Interviewer: The target is a DUF2314 domain-containing protein from Pseudomonadota.

Target sequence: MVKYELDNGEEMHADAPETFYLPPLDVRNNIKPEDTVKLVFRIEHDNGFDVERMWVDVKSVTSTGYIGILDNDPYCTEELKSGEVIEFEPKHVIQIYEV

Starting minibinder: MDFEIKVNEEEGRITVSLNGKERELYPDSEEQMEAVVAYLEKAKETATEEELEEIMDKLAMDFPTSHHKNNR

Computed backbone of the complex, before any changes:
Amino acid sequence: MVKYELDNGEEMHADAPETFYLPPLDVRNNIKPEDTVKLVFRIEHDNGFDVERMWVDVKSVTSTGYIGILDNDPYCTEELKSGEVIEFEPKHVIQIYEV
Amino acid sequence: MDFEIKVNEEEGRITVSLNGKERELYPDSEEQMEAVVAYLEKAKETATEEELEEIMDKLAMDFPTSHHKNNR
């Protein structure tokens, strides 16, 4: 199992307020099962890490955040695949999929 | 100073070049792309060459590869 971390979109915005933005907090706090969200994956490997932004299908809401299923296969590794269980929080959500 | 901004709307990509050094940026939306382009154009008018290089590197870190939703 490759190690990964989720980057904090609120911190990314605070560091780059003119360019990086994310949905308002009230929207990110009100995500429902069957919604799909984009997260920032920092994926560790032997020579450092790679960052890929990938979609996650939300399955449940928890007391601290959300549980979802990864929708994409990362380009940088074979050890993380679509279908993996991803735990995340409102601060990690940078985009919400709109049909 | 040779500073260029190229937008590929079909690929959702911005290519920024400073004196031959290139970075590719992948904003997530048309709105995000417009904001990044505006930021770069303002920086072109106000920033030093060293500051532009730092800005390009920061943006490349903030807007790396972005995947499409698998709906099909």

Designer: Every structure and effect on binding here comes from computation, not measurement.

Interviewer: Take Q32Y+H68Y. Binder Q32 hydrogen-bonds to the backbone of target T19 and rests on Y21, while binder H68's backbone bonds to target N72. Does this tend to improve or spoil binding?

Designer: It tends to spoil it, by prediction, so the starting design stays. No reliable pose emerges, leaving no contacts to explain the loss.

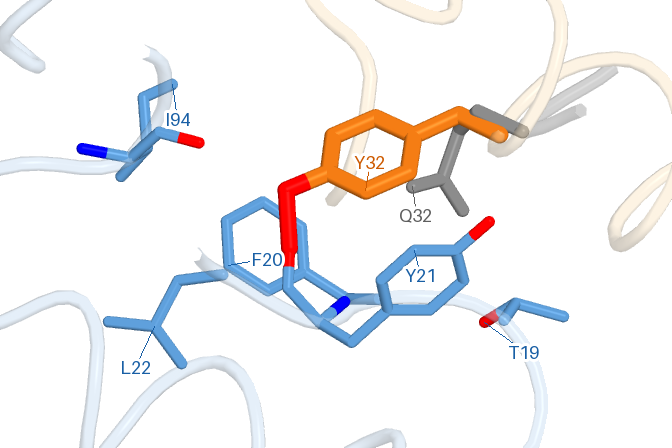
Q32Y near target T19, F20 and Y21, with the old side chain gray, the new one orange and target residues blue. Throughout, dashed lines are the polar contacts of just the one model drawn; the description keeps to bonds found in a majority of the models.

Interviewer: In F63H+K69E+N70P, all in the binder's tail, F63 lies against target T19 and F20. K69 salt-bridges to target D57 and D71, and N70 bonds to that same D71. Your verdict: help, hindrance or neither?

Designer: A predicted help, and it becomes the working design. H63 hydrogen-bonds to target T19's backbone, E69 trades the salt bridges for bonds to target Y97 and N72, and P70 settles against target W55 and Y97. Proline may suit that aromatic patch, though the mutations share the credit.

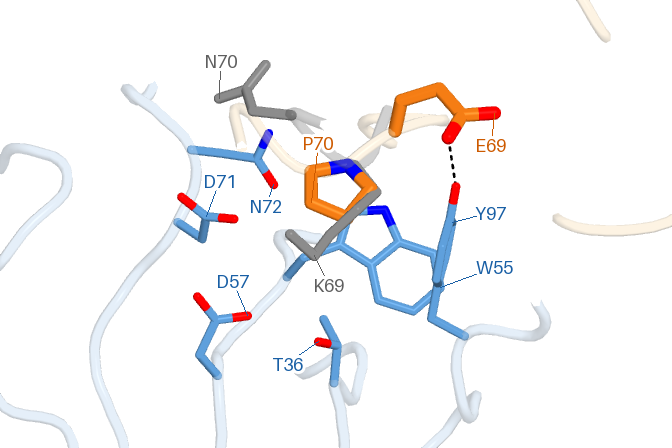
K69E and N70P with target W55, D57, D71, N72 and Y97.

Interviewer: Binder Y26 bonds through its backbone to target R53, and A35, in the first helix, touches target Y21. Should Y26F+A35Y be avoided?

Designer: Yes, predicted binding drops sharply, with no trustworthy pose. Tyrosine may not fit alanine's space, but the hydroxyl lost at 26 could also matter.

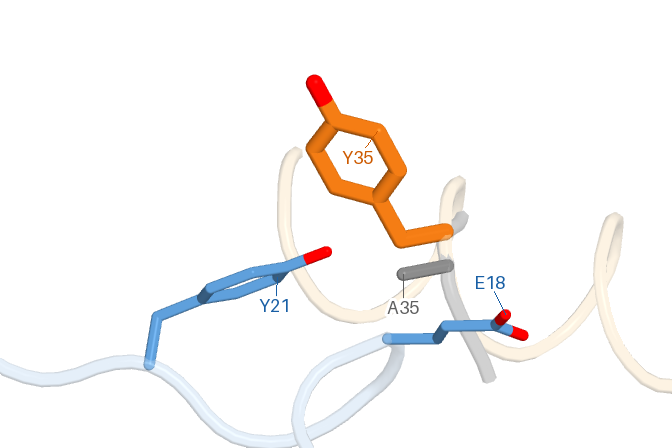
A35Y beside target E18 and Y21.

Interviewer: Binder P64 sits against target V51 and R53, with a backbone bond to R53. Rate P64G: helps, hurts or neutral?

Designer: It helps in the model and joins the working design. G64 gives up the packing but keeps the bond, and binder H63 gains its own backbone bond to target R53. Glycine's flexibility probably lets the tail fit this strand better.

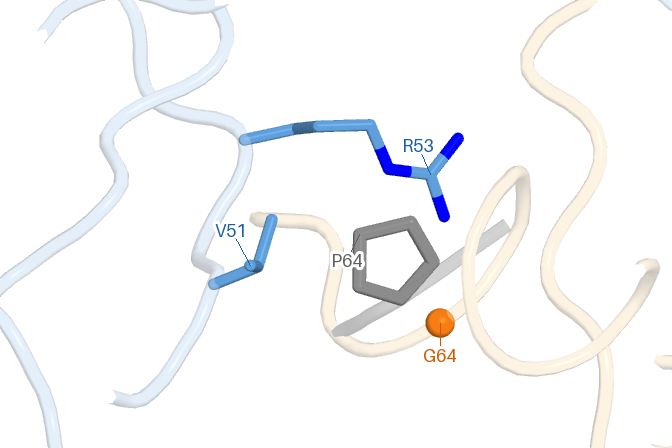
P64G beside target V51 and R53.

Interviewer: Now E31D+H67P+N71D. Binder E31 leans on target Y21, and binder N71 bonds to target D71. H67 hydrogen-bonds to target K38, E52, R53 and W55 and contacts M54, N72 and Y75. Is binding likely to improve or suffer?

Designer: It is predicted to suffer. D31 hardly reaches target Y21, P67 is left with a backbone bond to target Y75, and the new aspartate at 71 puts negative charge beside the target's D71. Proline lacks a backbone NH, which may disrupt strand pairing, but any of these could contribute.

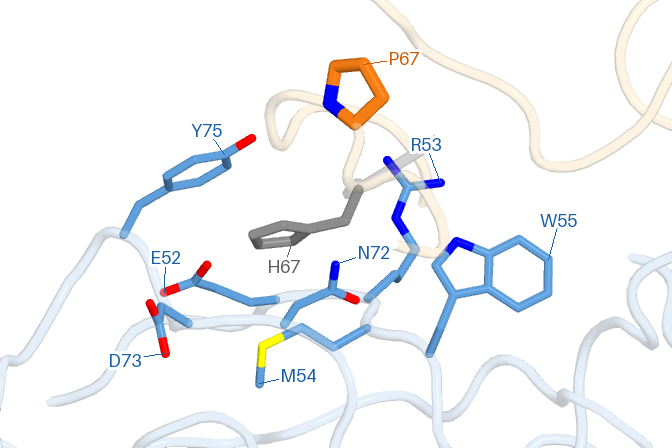
H67P among target E52, R53, M54, W55, N72 and Y75.

Interviewer: Binder Q32 bonds to the backbone of target T19 and Y21, S66 to target K38, and E69 to target Y97 and N72. What is your verdict on Q32H+S66D+E69D?

Designer: A large predicted hindrance. D66 gains salt bridges to target K38 and R53, and D69 keeps its hydrogen bonds. But H32 loses its bonds, and binder D28 and E31 lose packing on the target. New salt bridges apparently cannot guarantee a better interface.

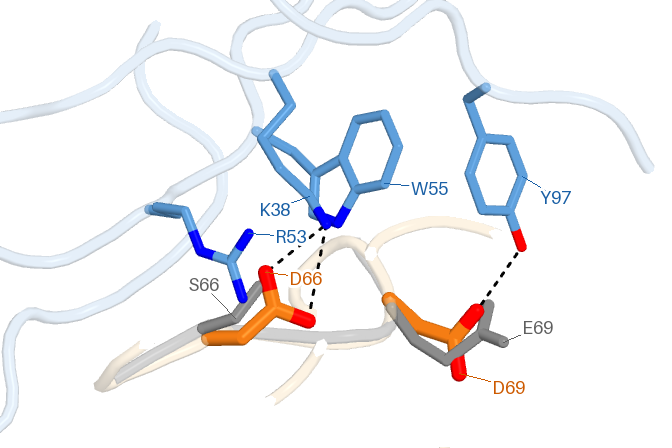
E69D and S66D with target K38, R53, W55 and Y97.

Interviewer: S66W+H67Y replaces the serine bonded to target K38 and the histidine bonded to target E52 and its neighbors. Should it be avoided?

Designer: Yes, computed binding falls steeply. W66 pairs with the backbone of target V51 and R53, while Y67 only grazes the target. The larger rings seem to shift the tail out of register.

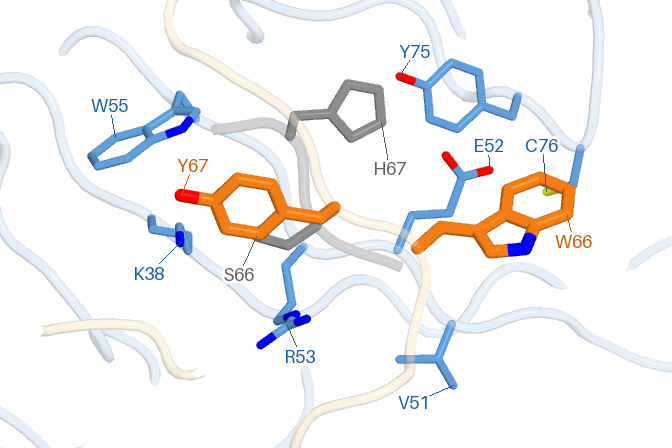
H67Y and S66W with target K38, V51, E52, R53 and Y75.

Interviewer: Binder V36, in the first helix, just brushes target T19, while H67 holds its network around target E52. How do you rate V36T+H67Q?

Designer: It hurts badly in the prediction. T36 remains marginal, and Q67 manages only a bond to target K38 and packing on R53. Glutamine is polar too, but presumably cannot reproduce histidine's ring geometry. The threonine's share is unknown.

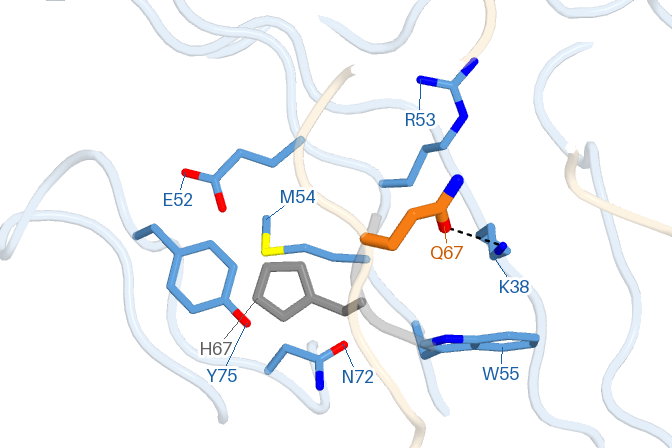
H67Q among target K38, E52, R53, M54, W55 and Y75.

Interviewer: Binder D62, in the second helix, skims target M12, A16, F20 and R53. T65 pairs with target R53's backbone and touches E52 and Y75. Does D62I+T65P tend to improve or spoil things?

Designer: It tends to improve predicted binding, and both mutations enter the working design. I62 nestles against target M12, A16 and F20, a greasy patch that should prefer isoleucine to a charge. P65 keeps the pairing and the contact with target Y75, and may stiffen the tail. Their contributions can't be separated.

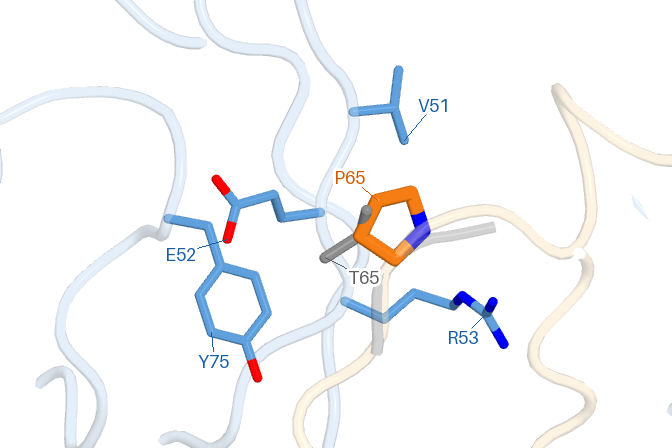
T65P with target V51, E52, R53 and Y75.

Interviewer: Binder V36 now rests on target T19, and P70 on target T36, W55 and Y97. Is V36Y+P70F a help, a hindrance or neither?

Designer: A major hindrance, as modelled, and the binder's placement becomes uncertain. Either ring might be too bulky, but no contacts confirm that.

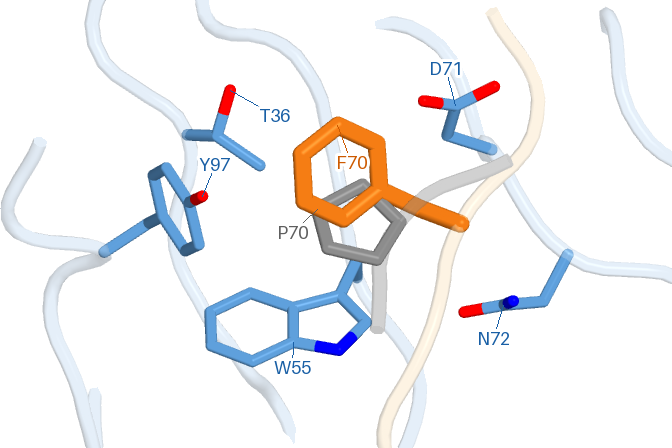
P70F near target T36, W55, D71 and Y97.

Interviewer: V36E+S66D puts acids in place of the valine on target T19 and the serine bonded to target K38. Should that be avoided?

Designer: Yes, expected binding plunges, without a dependable pose. Both variants containing S66D fare poorly despite the positive target residues nearby, though neither isolates it.

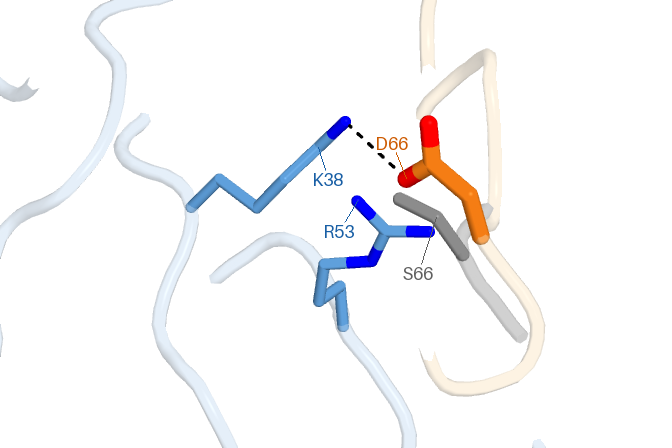
S66D beside target K38 and R53.

Interviewer: Binder D28 salt-bridges to target K38 and R53, V36 touches target T19, and H63 bonds to that threonine and lies against F20. Rate D28E+V36K+H63F.

Designer: It hurts predicted binding greatly, and no convincing complex forms. Phenylalanine cannot make histidine's side-chain hydrogen bond, but the starting design accommodates it, so the longer charged side chains are suspects too.

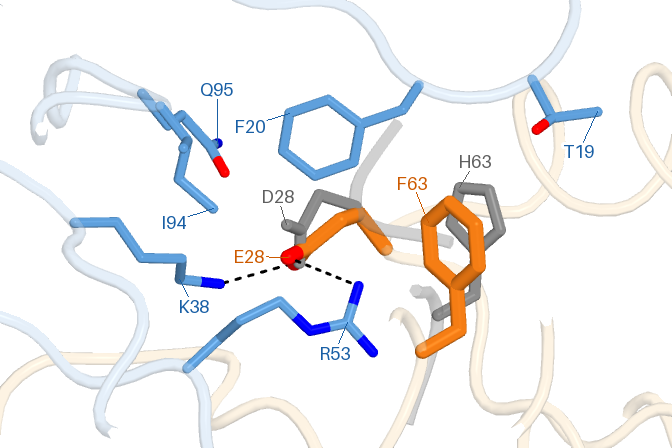
D28E and H63F with target T19, F20, K38 and R53.

Interviewer: Next is H68A+P70S+R72L. Binder H68 scarcely meets target K38 and W55, and P70 lies on target T36, W55 and Y97. R72 bonds to target T36 and D71 and salt-bridges to D57. Would binding improve or worsen?

Designer: It worsens markedly in the model. A68 stays peripheral. S70 keeps target W55 and bonds to D71 but loses T36 and Y97, while L72 retains only a backbone bond to target D71. Lost packing and the lost salt bridge are both plausible causes.

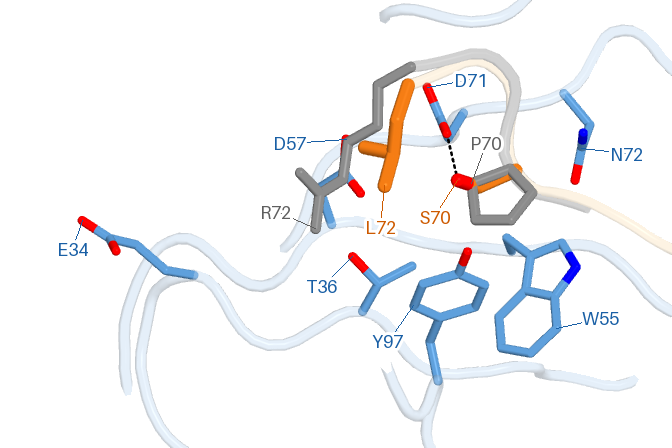
P70S and R72L with target T36, W55, D57, D71 and Y97.

Interviewer: And your verdict on H68N alone, replacing that histidine at the fringe of target K38 and W55?

Designer: Neither help nor hindrance, really, by prediction, so the working design keeps H68. The asparagine only grazes target W55, consistent with a side chain that contributes little.

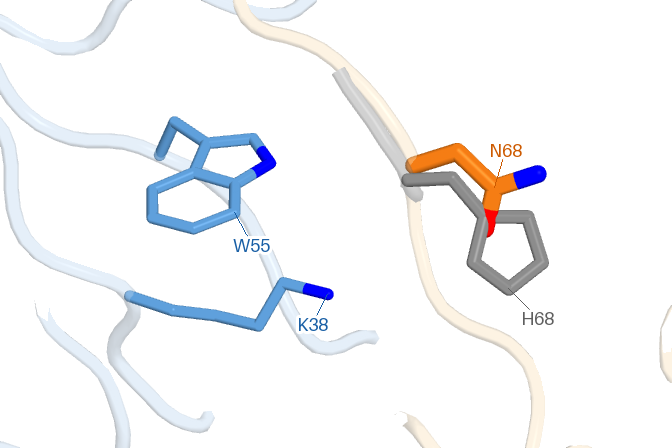
H68N near target K38 and W55.

Interviewer: Binder Y26 has its backbone bond to target R53, E31 touches target Y21, and Y39 covers target E18 and T19. Should Y26N+E31D+Y39F be avoided?

Designer: Yes, computed binding drops a long way. The pose is too uncertain to show why. Each of these mutations trims a side chain, possibly removing support for the interface or the fold.

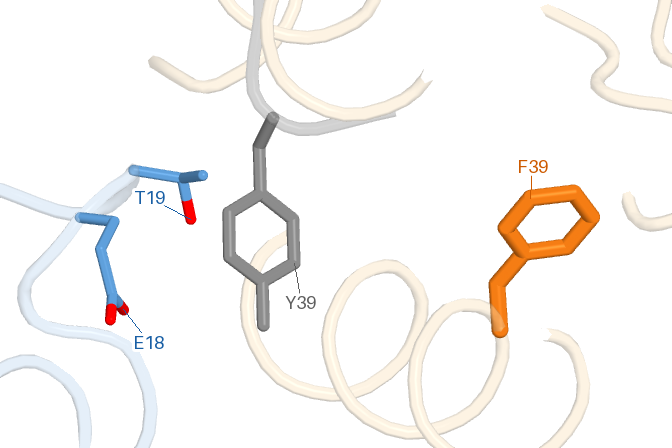
Y39F near target E18 and T19, with the variant laid onto the earlier design's pose.

Interviewer: Binder Q32 now only leans on target Y21, and H68 still skims target K38 and W55. Rate Q32E+H68N: helps, hurts or neutral?

Designer: It helps, the model says, and the working design takes both. E32 accepts a hydrogen bond from target Y21's backbone while keeping the packing, and N68 gains a backbone bond to target W55. Since H68N alone is neutral, the gain probably comes from Q32E or from the combination.

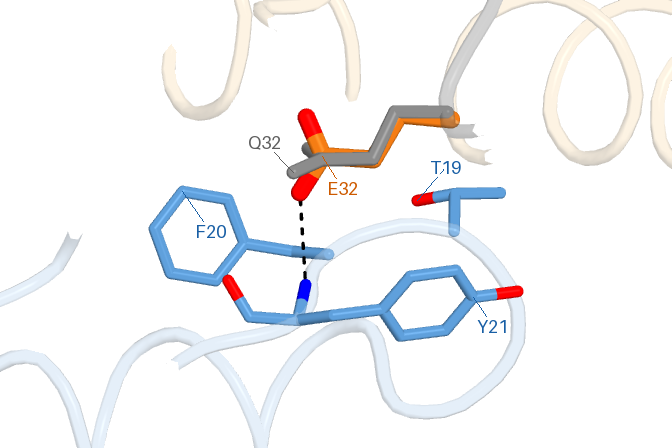
Q32E beside target T19, F20 and Y21.

Interviewer: Binder H67 still bonds to target K38, E52, R53 and W55, while R72 now has just a backbone bond to target D71. Does H67L+R72N tend to improve or spoil binding?

Designer: It is predicted to spoil it severely. N72 in the binder keeps that backbone bond, but L67 loses the bonds to target E52 and R53 and the packing on M54 and Y75. That points toward the histidine, though it is never changed alone.

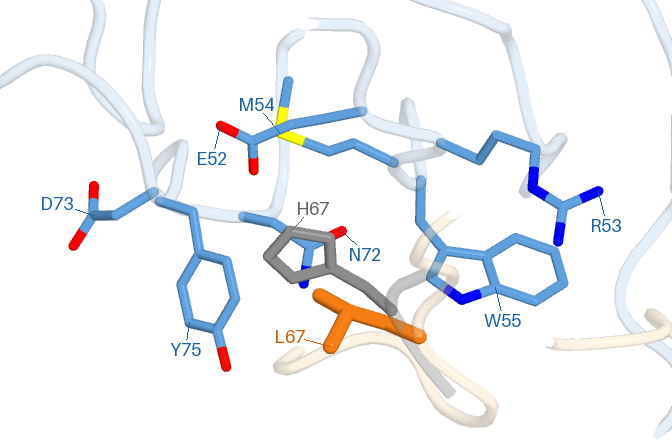
H67L among target E52, R53, M54, W55, N72 and Y75.

Interviewer: Which design comes out best overall?

Designer: The working design, carrying Q32E+D62I+F63H+P64G+T65P+H68N+K69E+N70P. Its predicted binding is far better than the start's, and its interface is modelled with confidence.

Final sequence: MDFEIKVNEEEGRITVSLNGKERELYPDSEEEMEAVVAYLEKAKETATEEELEEIMDKLAMIHGPSHNEPNR

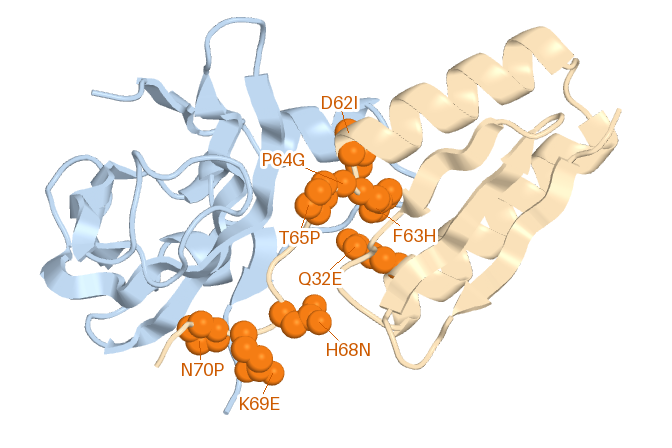
The final complex, with the target pale blue, the binder pale orange and side chains that differ from the start as orange spheres.

Interviewer: So what does this target want from a binder?

Designer: The predictions favor a tail that runs along the target's strand at R53 to W55, making backbone hydrogen bonds. That means flexible glycine at binder 64, proline at 65, small polar serine at 66 and histidine at 67, reaching target E52. Further along, they favor glutamate at 69 and proline at 70 against target Y97 and W55, while 68 accepts histidine or asparagine.

Around the target's M12 to Y21, they favor hydrophobic isoleucine at binder 62, hydrogen-bonding histidine at 63 and glutamate at 32, with compact A35 and V36 and the ring of Y39 alongside. Binder D28 supplies the negative charge for target K38 and R53.

They disfavor replacing binder H67, putting aromatic bulk at 32, 35, 36, 66 or 70, and adding aspartate at 66 or beside target D71. Those warnings come from variants with several mutations, so each is tentative for any single position.